# A nanobody against a calcineurin-like phosphoesterase domain

A surface that mixes greasy side chains with charges and exposed backbone poses an awkward problem: a binder must cover the nonpolar patches without stranding the polar groups between them. The site here, a set of strands and loops on a calcineurin-like phosphoesterase domain-containing protein from Bacillota, was such a surface. Every structure was predicted and every binding outcome inferred from those models, with nothing measured.

Target: MAIFVTGDTHGDFTRFKKEIFYEQAELTKDDCVIIAGDFGSVWDGSARERCQLDWLERKSFTTLFVSGNHENFDLLAEYPTEDWHGGKVQRIRPSVIHLLRGQVYDIQGKTFFTMGGGSSHDISGGILEPDDPQFKRKRRKLDASRALYRVNHRSWWKEELPSEEEYQTARASLEEHGWKVDYIVTHCGPTSVQDELSGRFYKADPLTDFLDEVAERCAFRNWFLGHYHVNSVIREKFAILYEQIIRLKI

Starting nanobody: QVQLVESGGGSVQAGGSLRLSCAASGNTDSLYAMGWFRQGPGKEREGVASIYLDIGLTYYTDSVKGRFTISQDNAKNTIYLQMNSLKPEDTAMYFCAGNTRYGTNELNYKAYDYWGRGTQVTVSS

The predicted pose of the binder on its target:
């Protein structure tokens, strides 16, 4: 049985083609690939997107993902939650599964703490409200200045960061497991890891600070994350992933 | 306390393939990363490919992406470099290197503590 991990897909699953991810020829639905956020195939609800989900479902393996900041949280909220391997999930397809925040799952006898989410960066033009009477004027002005902006409920959601309830769930789950798990999968990383990776270019937020607390208090073997669009290892145990698919040594 | 021994070098025509091996011995549990470096006549040593042994992440210099593949066999404490579509500019002494400290400069030779003696690769037109 095999567990693989990869980073941001952003709705592009070229890395899962047979000629690139050739190991899939020996996999079954008992094997999985975990996407460390920015899944991006629950975004605009288009026919193309639904075809991508069907294509993922037809792969020989199960696709798991945590949320990043490139997800449509309104569309995700439409899926019911269910119990799966000791935690709560949303089943997007029978074998395309959203791993929720603050959960600990038992996958093939290994424990996984998952905590999706991350701040959107490069939004110097701010966040526009579609129901603002001046929306079109503000957007036109930002487009003219080539400012980077987002539109609430269309390209940005406040749910990209966890709620207080989700933080409480995470603490309860970790407490229940004695602050010891085999693996951690998030989208963004602890503030200290982000600072080392980016030279303090990115600002801390409540999630990166919470993850710093997890990094200090929790015993784990490896922590997998995406978000930063690099492949790197920080402090031996933190693997930042982008396009590479790595196999866990279990 | 780590020894690295390369093998598999040789001469090949342009477009050909070679596979390099590097066997590690001694205190190999202390290695976090291994990699391949090369040095042509009168040039500085440059990184070719590297791998984090525990995690399995790989890195390649731009000139070899899509042509070279680094891999490992943990049971044998060995890494490999499969070199395909070889070009005359790939001609160099190829060195295996090991790092006992993690780092963010995966292809920077100054980050590596242990070195093999090298194996010559010669690609003729």
């Amino acid at each position: 049985m095999a567990i693989f991990v990869t980073g941001d897909t952003h709705g592009d699953f070229t890395r899962f083609k047979k000629e690139i991810f050739y190991e899939q020829a020996e996999l079954t639905k008992d094997d999985c690939v975990i996407i460390a956020g920015d899944f991006g195939s629950v975004w605009d609800g288009s026919a193309r997107e639904r075809c991508q989900l069907d294509w993922l479902e037809r792969k020989s393996f199960t696709t798991l993902f945590v949320s990043g900041n490139h997800e449509n949280f309104d569309l995700l909220a439409e899926y019911p939650t269910e119990d799966w391997h000791g935690g709560k999930v949303q089943r997007i397809r029978p074998s395309v599964i959203h791993l929720l925040r603050g959960q600990v799952y038992d996958i093939q006898g290994k424990t996984f703490f998952t905590m999706g989410g991350g701040s959107s960066h490069d939004i110097s033009g701010g966040i526009l409200e579609p129901d603002d009477p001046q929306f079109k004027r503000k957007r036109r002005k930002l487009d003219a200045s080539r400012a980077l902006y987002r539109v609430n409920h269309r390209s940005w959601w406040k749910e990209e960061l966890p709620s207080e309830e989700e933080y409480q769930t995470a603490r309860a789950s970790l407490e229940e497991h004695g602050w010891k798990v085999d693996y951690i999968v998030t989208h963004c990383g602890p503030t200290s890891v982000q600072d080392e990776l980016s030279g303090r270019f990115y600002k801390a937020d409540p999630l990166t600070d919470f993850l710093d607390e997890v990094a200090e208090r929790c015993a784990f073997r490896n922590w997998f994350l995406g978000h930063y669009h690099v492949n790197s290892v920080i402090r031996e145990k933190f693997a930042i992933l982008y396009e590479q698919i790595i196999r866990l040594k279990i | 306390q780590v020894q690295l021994v390369e093998s598999g070098g040789g001469s090949v025509q342009a477009g050909g393939s070679l596979r390099l091996s590097c066997a590690a011995s001694g205190n190999t549990d202390s290695l976090y990363a291994m990699g391949w470096f090369r040095q042509g006549p009168g040039k500085e040593r440059e990184g070719v490919a590297s791998i984090y042994l525990d995690i399995g992440l790989t890195y390649y210099t731009d000139s070899v992406k899509g042509r070279f593949t680094i891999s490992q066999d943990n049971a044998k404490n060995t890494i490999y470099l499969q070199m395909n579509s070889l070009k005359p500019e790939d001609t160099a002494m190829y060195f295996c290197a090991g790092n006992t400290r993690y780092g963010t400069n995966e292809l920077n030779y100054k980050a590596y503590d242990y070195w093999g003696r090298g194996t010559q690769v010669t690609v003729s037109s």

Numbering runs sequentially along each chain, without an antibody scheme. Each round's swaps were made on, and compared with, the best design so far.

## Round 1

Gly56Arg made predicted affinity fall sharply. The binder's Gly56, in CDR2, had grazed the target's Gln244 and Ile246, whereas the variant could not be placed reliably. The loop probably needed glycine's small size or backbone freedom.

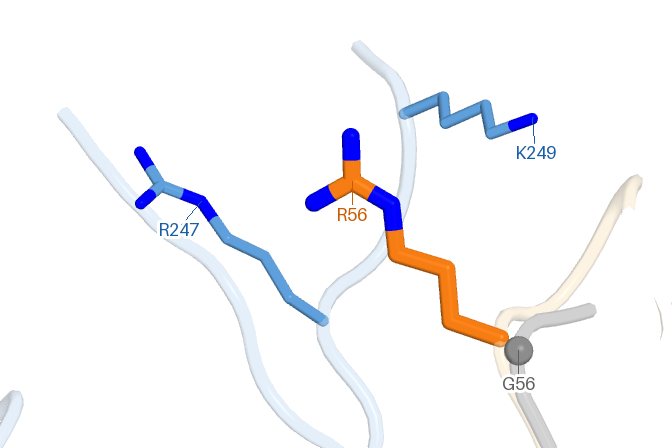
Gly56Arg near the target's Arg247 and Lys249, with the old side chain gray, the new one orange and target residues blue. Throughout, dashed lines are the polar contacts of just the one model drawn; a bond that most other predictions lack is treated as absent in the text.

## Round 2

With Asp54Asn + Tyr102Arg + Glu106Arg, predicted affinity fell and the binding mode became uncertain. The binder's Tyr102, in CDR3, had hydrogen-bonded to target Glu196 and lain against Ile234, Arg235 and Glu236; the other two residues had been peripheral. Losing the ring or adding positive charge near the target's basic residues could have been responsible.

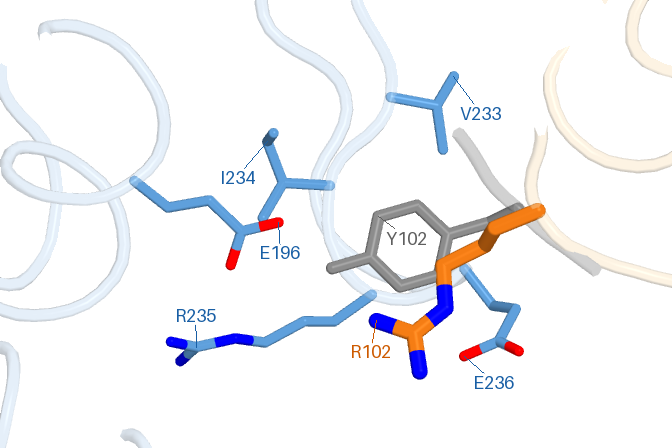
Tyr102Arg with the target's Glu196 and Val233 through Glu236.

## Round 3

Tyr59Phe raised predicted affinity and was kept. In CDR2, the tyrosine had hydrogen-bonded to the target backbone at Asn231 and Ser232; phenylalanine gave that up but still rested on Asn231. Perhaps the hydroxyl's bonding had not repaid the cost of shedding its water.

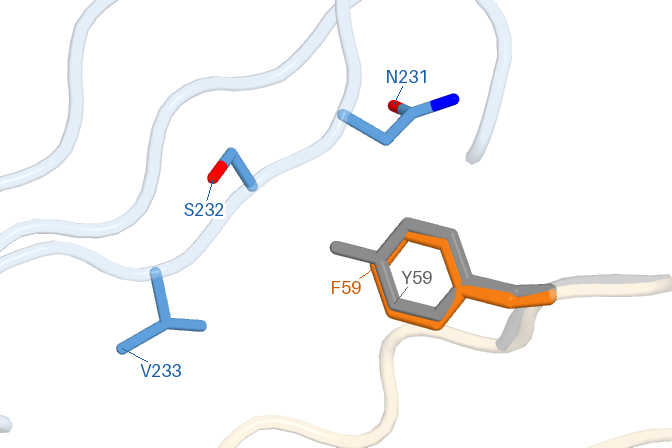
Tyr59Phe beside the target's Asn231, Ser232 and Val233.

## Round 4

Predicted affinity dropped with Leu53Asp + Asp54His + Thr58Ser. Binder residue 53 kept its backbone bond to target Lys249, and His54 remained marginal. Ser58 held target Gln244 through its backbone but lacked threonine's side-chain hydrogen bond, a plausible cost despite new contacts between the binder's Tyr102 and target Val233 and Ile234.

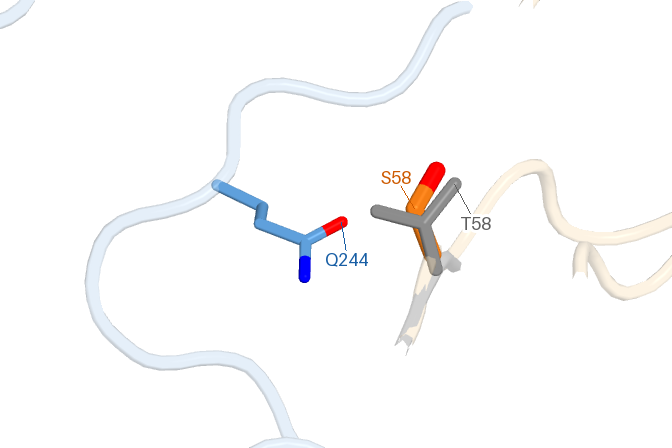
Thr58Ser next to the target's Gln244.

## Round 5

Asp54Gln alone brought a steep fall in predicted affinity and left no dependable model of the complex. The aspartate had only brushed target Asn222 and Lys249, so direct contacts explained little. Its charge may have suited the basic surroundings, or its short side chain may have shaped CDR2.

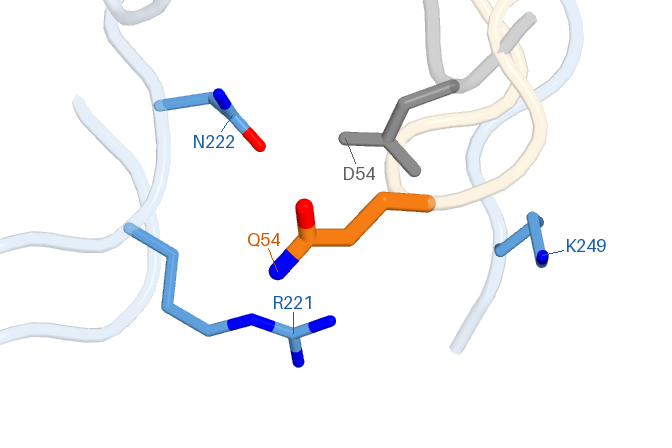
Asp54Gln with the target's Arg221, Asn222 and Lys249.

## Round 6

Asp54Gly + Tyr102Trp + Asn108Ser lowered predicted affinity. The binder's Tyr102, which in the best design so far hydrogen-bonded to target Glu236, gave way to an indole lying on Val233 and Ile234. Gly54 skimmed target Lys249, and binder position 108 made no lasting contact. Losing either the hydroxyl or the carboxylate might have mattered.

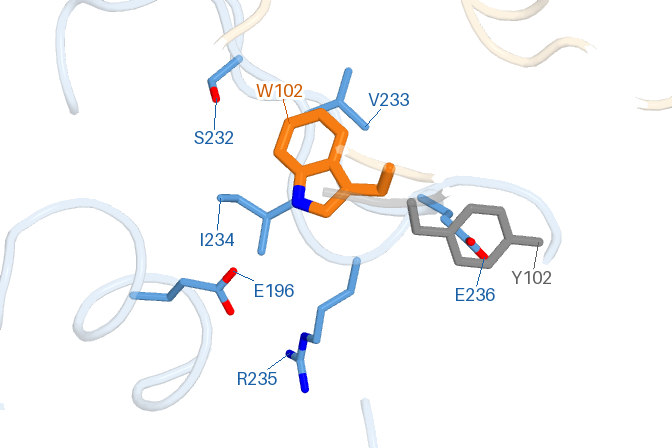
Tyr102Trp with the target's Glu196 and Ser232 through Glu236.

## Round 7

Predicted affinity rose with Tyr52Ile + Asn99Lys + Ala111Asp, and all three were carried forward. Ile52 took over the tyrosine's contact with target Val233, a natural aliphatic pairing, while the new CDR3 charges stayed off the target.

The binder's Tyr102 gained packing on Val233 and hydrogen bonds to the target backbone at Val233 and Arg235. Meanwhile binder Tyr32, Leu53 and Ile55 let go of target Glu236, Lys249 and Ala239, respectively. The loops seemed to have resettled, though no single swap could be credited.

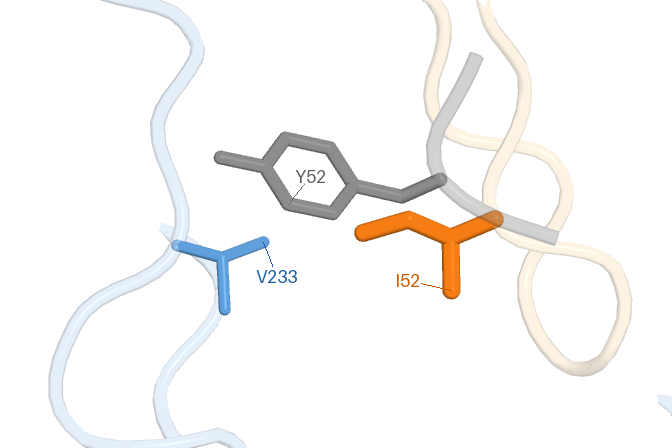
Tyr52Ile against the target's Val233.

## Round 8

Phe59Tyr + Asp111Ala sent predicted affinity far down. The binder's Phe59, by then resting on target Ser232, became a tyrosine hydrogen-bonded to the backbone of Val233. As in round 3, the hydroxyl accompanied the weaker prediction, although the distant Asp111 may also have been supporting CDR3.

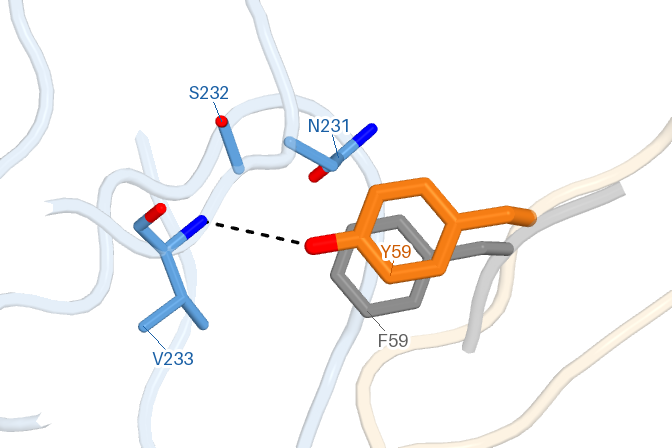
Phe59Tyr beside the target's Asn231, Ser232 and Val233.

## Round 9

After Asp54Met + Ile55Asp + Thr58Ser, predicted affinity fell heavily and no convincing pose remained. The binder's Asp54 had paired backbone to backbone with target Lys249, Ile55 had leaned on Phe224, and Thr58 had held Gln244. Putting a carboxylate against a hydrophobic patch was a likely penalty, though untested alone.

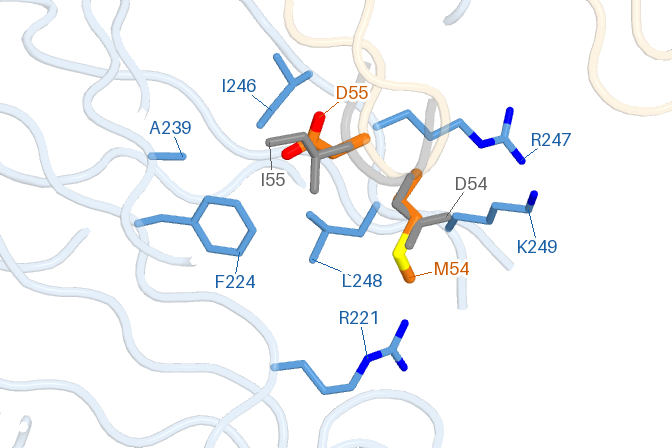
Asp54Met + Ile55Asp laid onto the earlier design's pose, near target residues including Arg221, Phe224, Leu248 and Lys249.

## Round 10

Leu53Thr + Gly103Ser produced a rise in predicted affinity and became the best design so far. Thr53, like the leucine, hardly reached target Lys249, and CDR3 position 103 had no stable partner either way. The contacts did not explain the gain; better-ordered loops were one possibility.

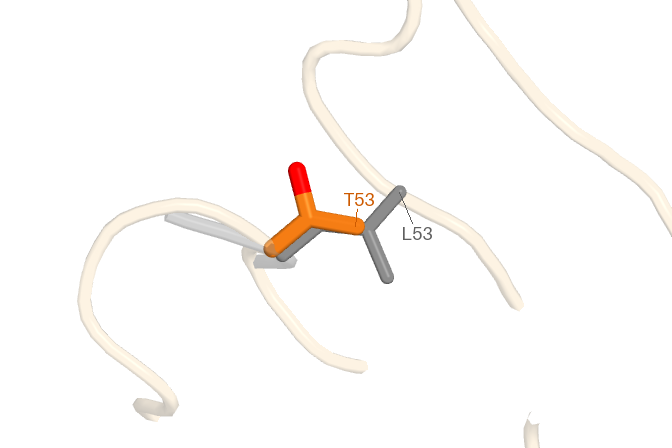
Leu53Thr, with no target residue close enough to be drawn.

## Round 11

A large fall in predicted affinity followed Thr53Leu + Tyr102Trp + Ser103Pro. Leu53 regained a backbone bond to target Lys249, but Trp102, while touching Val233 and Glu236, lost tyrosine's packing and hydrogen bond at Arg235. The neighbouring proline may also have constrained CDR3 unfavorably.

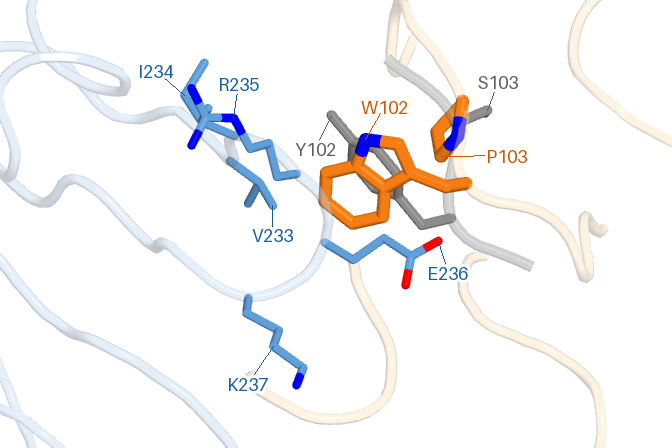
Tyr102Trp + Ser103Pro along the target's Val233 through Lys237.

## Round 12

Thr58Leu + Tyr102Trp reduced predicted affinity. Leu58 replaced the side-chain hydrogen bond to target Gln244 with packing. Trp102 covered target Val233 through Glu236 and bonded to the backbone at Val233 instead of Arg235, while the binder's Ile52 lost Val233. Neither the broader coverage nor a new salt bridge from binder Asp54 to target Lys249 appeared to compensate.

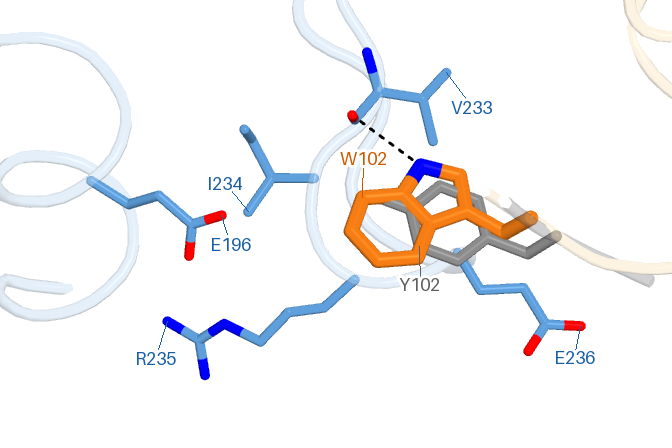
Tyr102Trp with the target's Glu196 and Val233 through Glu236.

## Round 13

Thr100Glu left predicted affinity essentially unchanged and was not kept. Neither side chain at this CDR3 position engaged the target, which probably explained the tolerance. The binder's Ile55 picked up target Asn222 without evident benefit.

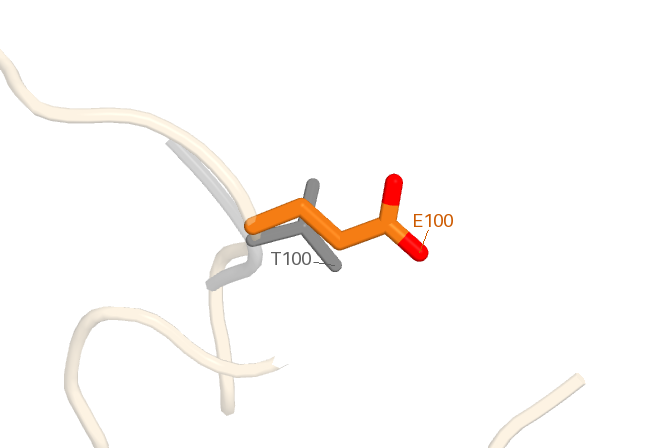
Thr100Glu, with no target residue near enough to be shown.

## Round 14

Predicted affinity declined with Thr53Leu + Lys99Ile. The binder's Leu53 backbone and Asn74 bonded to target Lys249, while Asp54 lost its backbone pairing there and Ile55 moved from target Phe224 to Val233 and Ala239. Position 99 stayed out of contact. This suggested a less favorable seating of CDR2, caused by either swap or both.

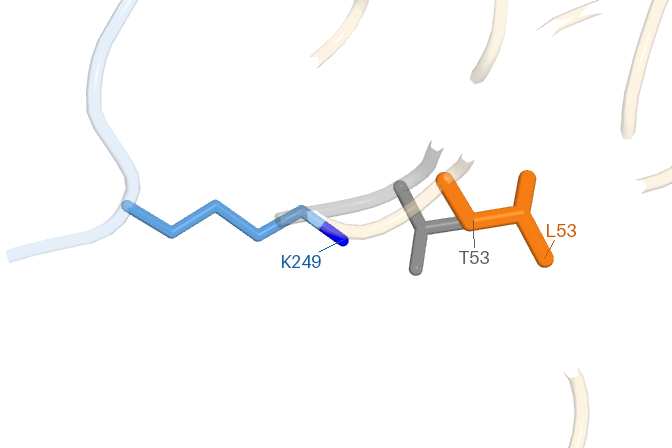
Thr53Leu near the target's Lys249.

## Round 15

Asp29Gly + Asp54Glu + Phe59Thr made predicted affinity fall. Glu54 kept the backbone pairing and added salt bridges to target Arg221 and Lys249. However, Thr59 no longer reached target Ser232, binder Leu57 lost Ile246, and Gly29 gave up CDR1's faint touch on Lys249. Exposed salt bridges often earn little, and the lost packing may have outweighed them.

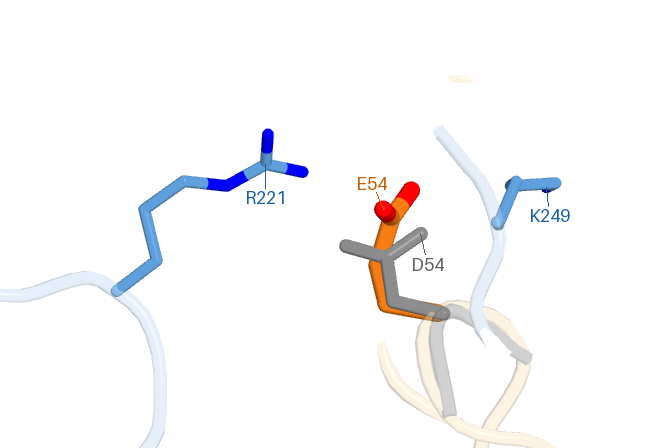
Asp54Glu with the target's Arg221 and Lys249.

## Round 16

With Gly56Ser + Phe59Met + Tyr102Ile, predicted affinity plunged and the complex could not be modelled with confidence. The swaps removed the rings that had rested on target Ser232 and on Val233, Arg235 and Glu236, along with the glycine beside Gln244, Ile246 and Arg247. Any of these could have contributed.

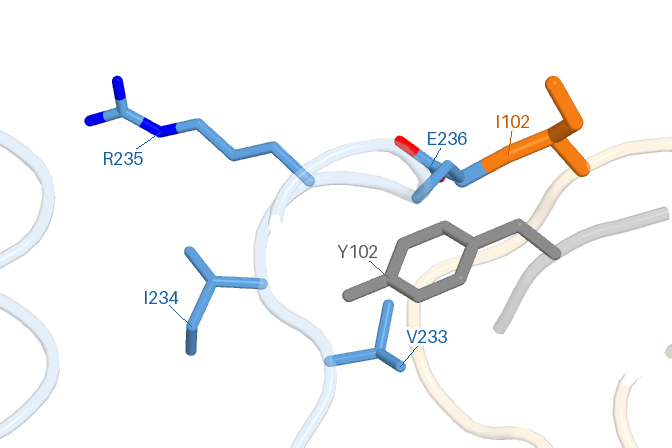
Tyr102Ile beside the target's Val233 through Glu236.

## Round 17

Tyr32Asn + Thr58Ser lowered predicted affinity. In CDR1, Asn32 lost tyrosine's light touch on target Val233 and Glu236. Ser58 again kept only the backbone bond to target Gln244, suggesting that threonine's methyl group helped aim its hydroxyl.

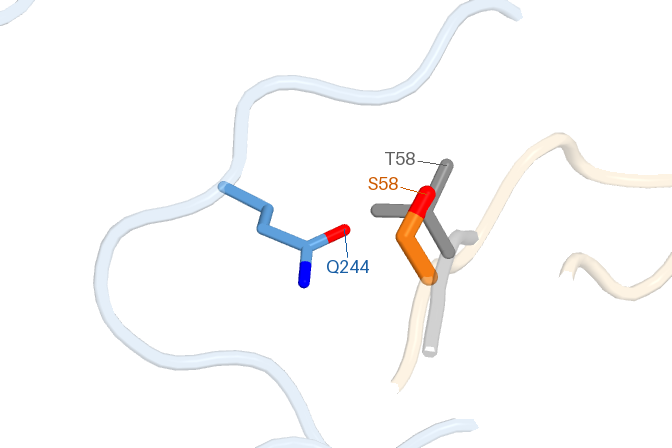
Thr58Ser next to the target's Gln244.

## The final design

The best design overall came from round 10 and carried Tyr52Ile + Leu53Thr + Tyr59Phe + Asn99Lys + Gly103Ser + Ala111Asp. Its predicted affinity was far above that of the start, and its interface was modelled with confidence.

Final nanobody: QVQLVESGGGSVQAGGSLRLSCAASGNTDSLYAMGWFRQGPGKEREGVASIITDIGLTFYTDSVKGRFTISQDNAKNTIYLQMNSLKPEDTAMYFCAGKTRYSTNELNYKDYDYWGRGTQVTVSS

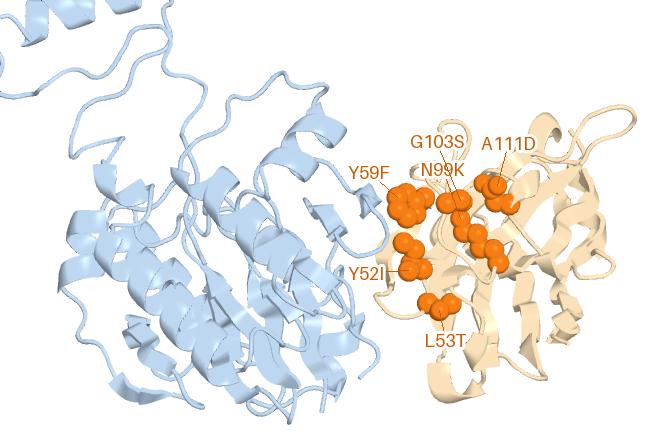
The whole final complex, with the target pale blue, the binder pale orange and side chains that differ from the start as orange spheres.

## What this target wants

The predictions favored an interface carried by CDR2, with nonpolar side chains flanking a few polar anchors. Aliphatic residues supplied the cover: binder Ile52 on target Val233, Ile55 on Phe224 and Leu248, and Leu57 on Asn231, Leu241 and Ile246. Position 59 preferred phenylalanine to tyrosine. Asp54 paired with the backbone of target Lys249, Gly56 stayed tiny, and Thr58 held target Gln244 through both backbone and side chain.

From CDR3, the models favored tyrosine at 102, with its ring on target Val233, Arg235 and Glu236 and a hydrogen bond to the Arg235 backbone. Thr53, Lys99, Ser103 and Asp111 arrived in favorable combinations, but any contribution was probably indirect.

The predictions argued most directly against arginine at 56, glutamine at 54 and a hydroxyl on the ring at 59. Other replacements at 54 and 56, a charge at 55 and every alternative tried at 58 or 102 also fared badly, though always in company with other swaps. Extra hydrogen bonds or salt bridges did not by themselves signal higher predicted affinity.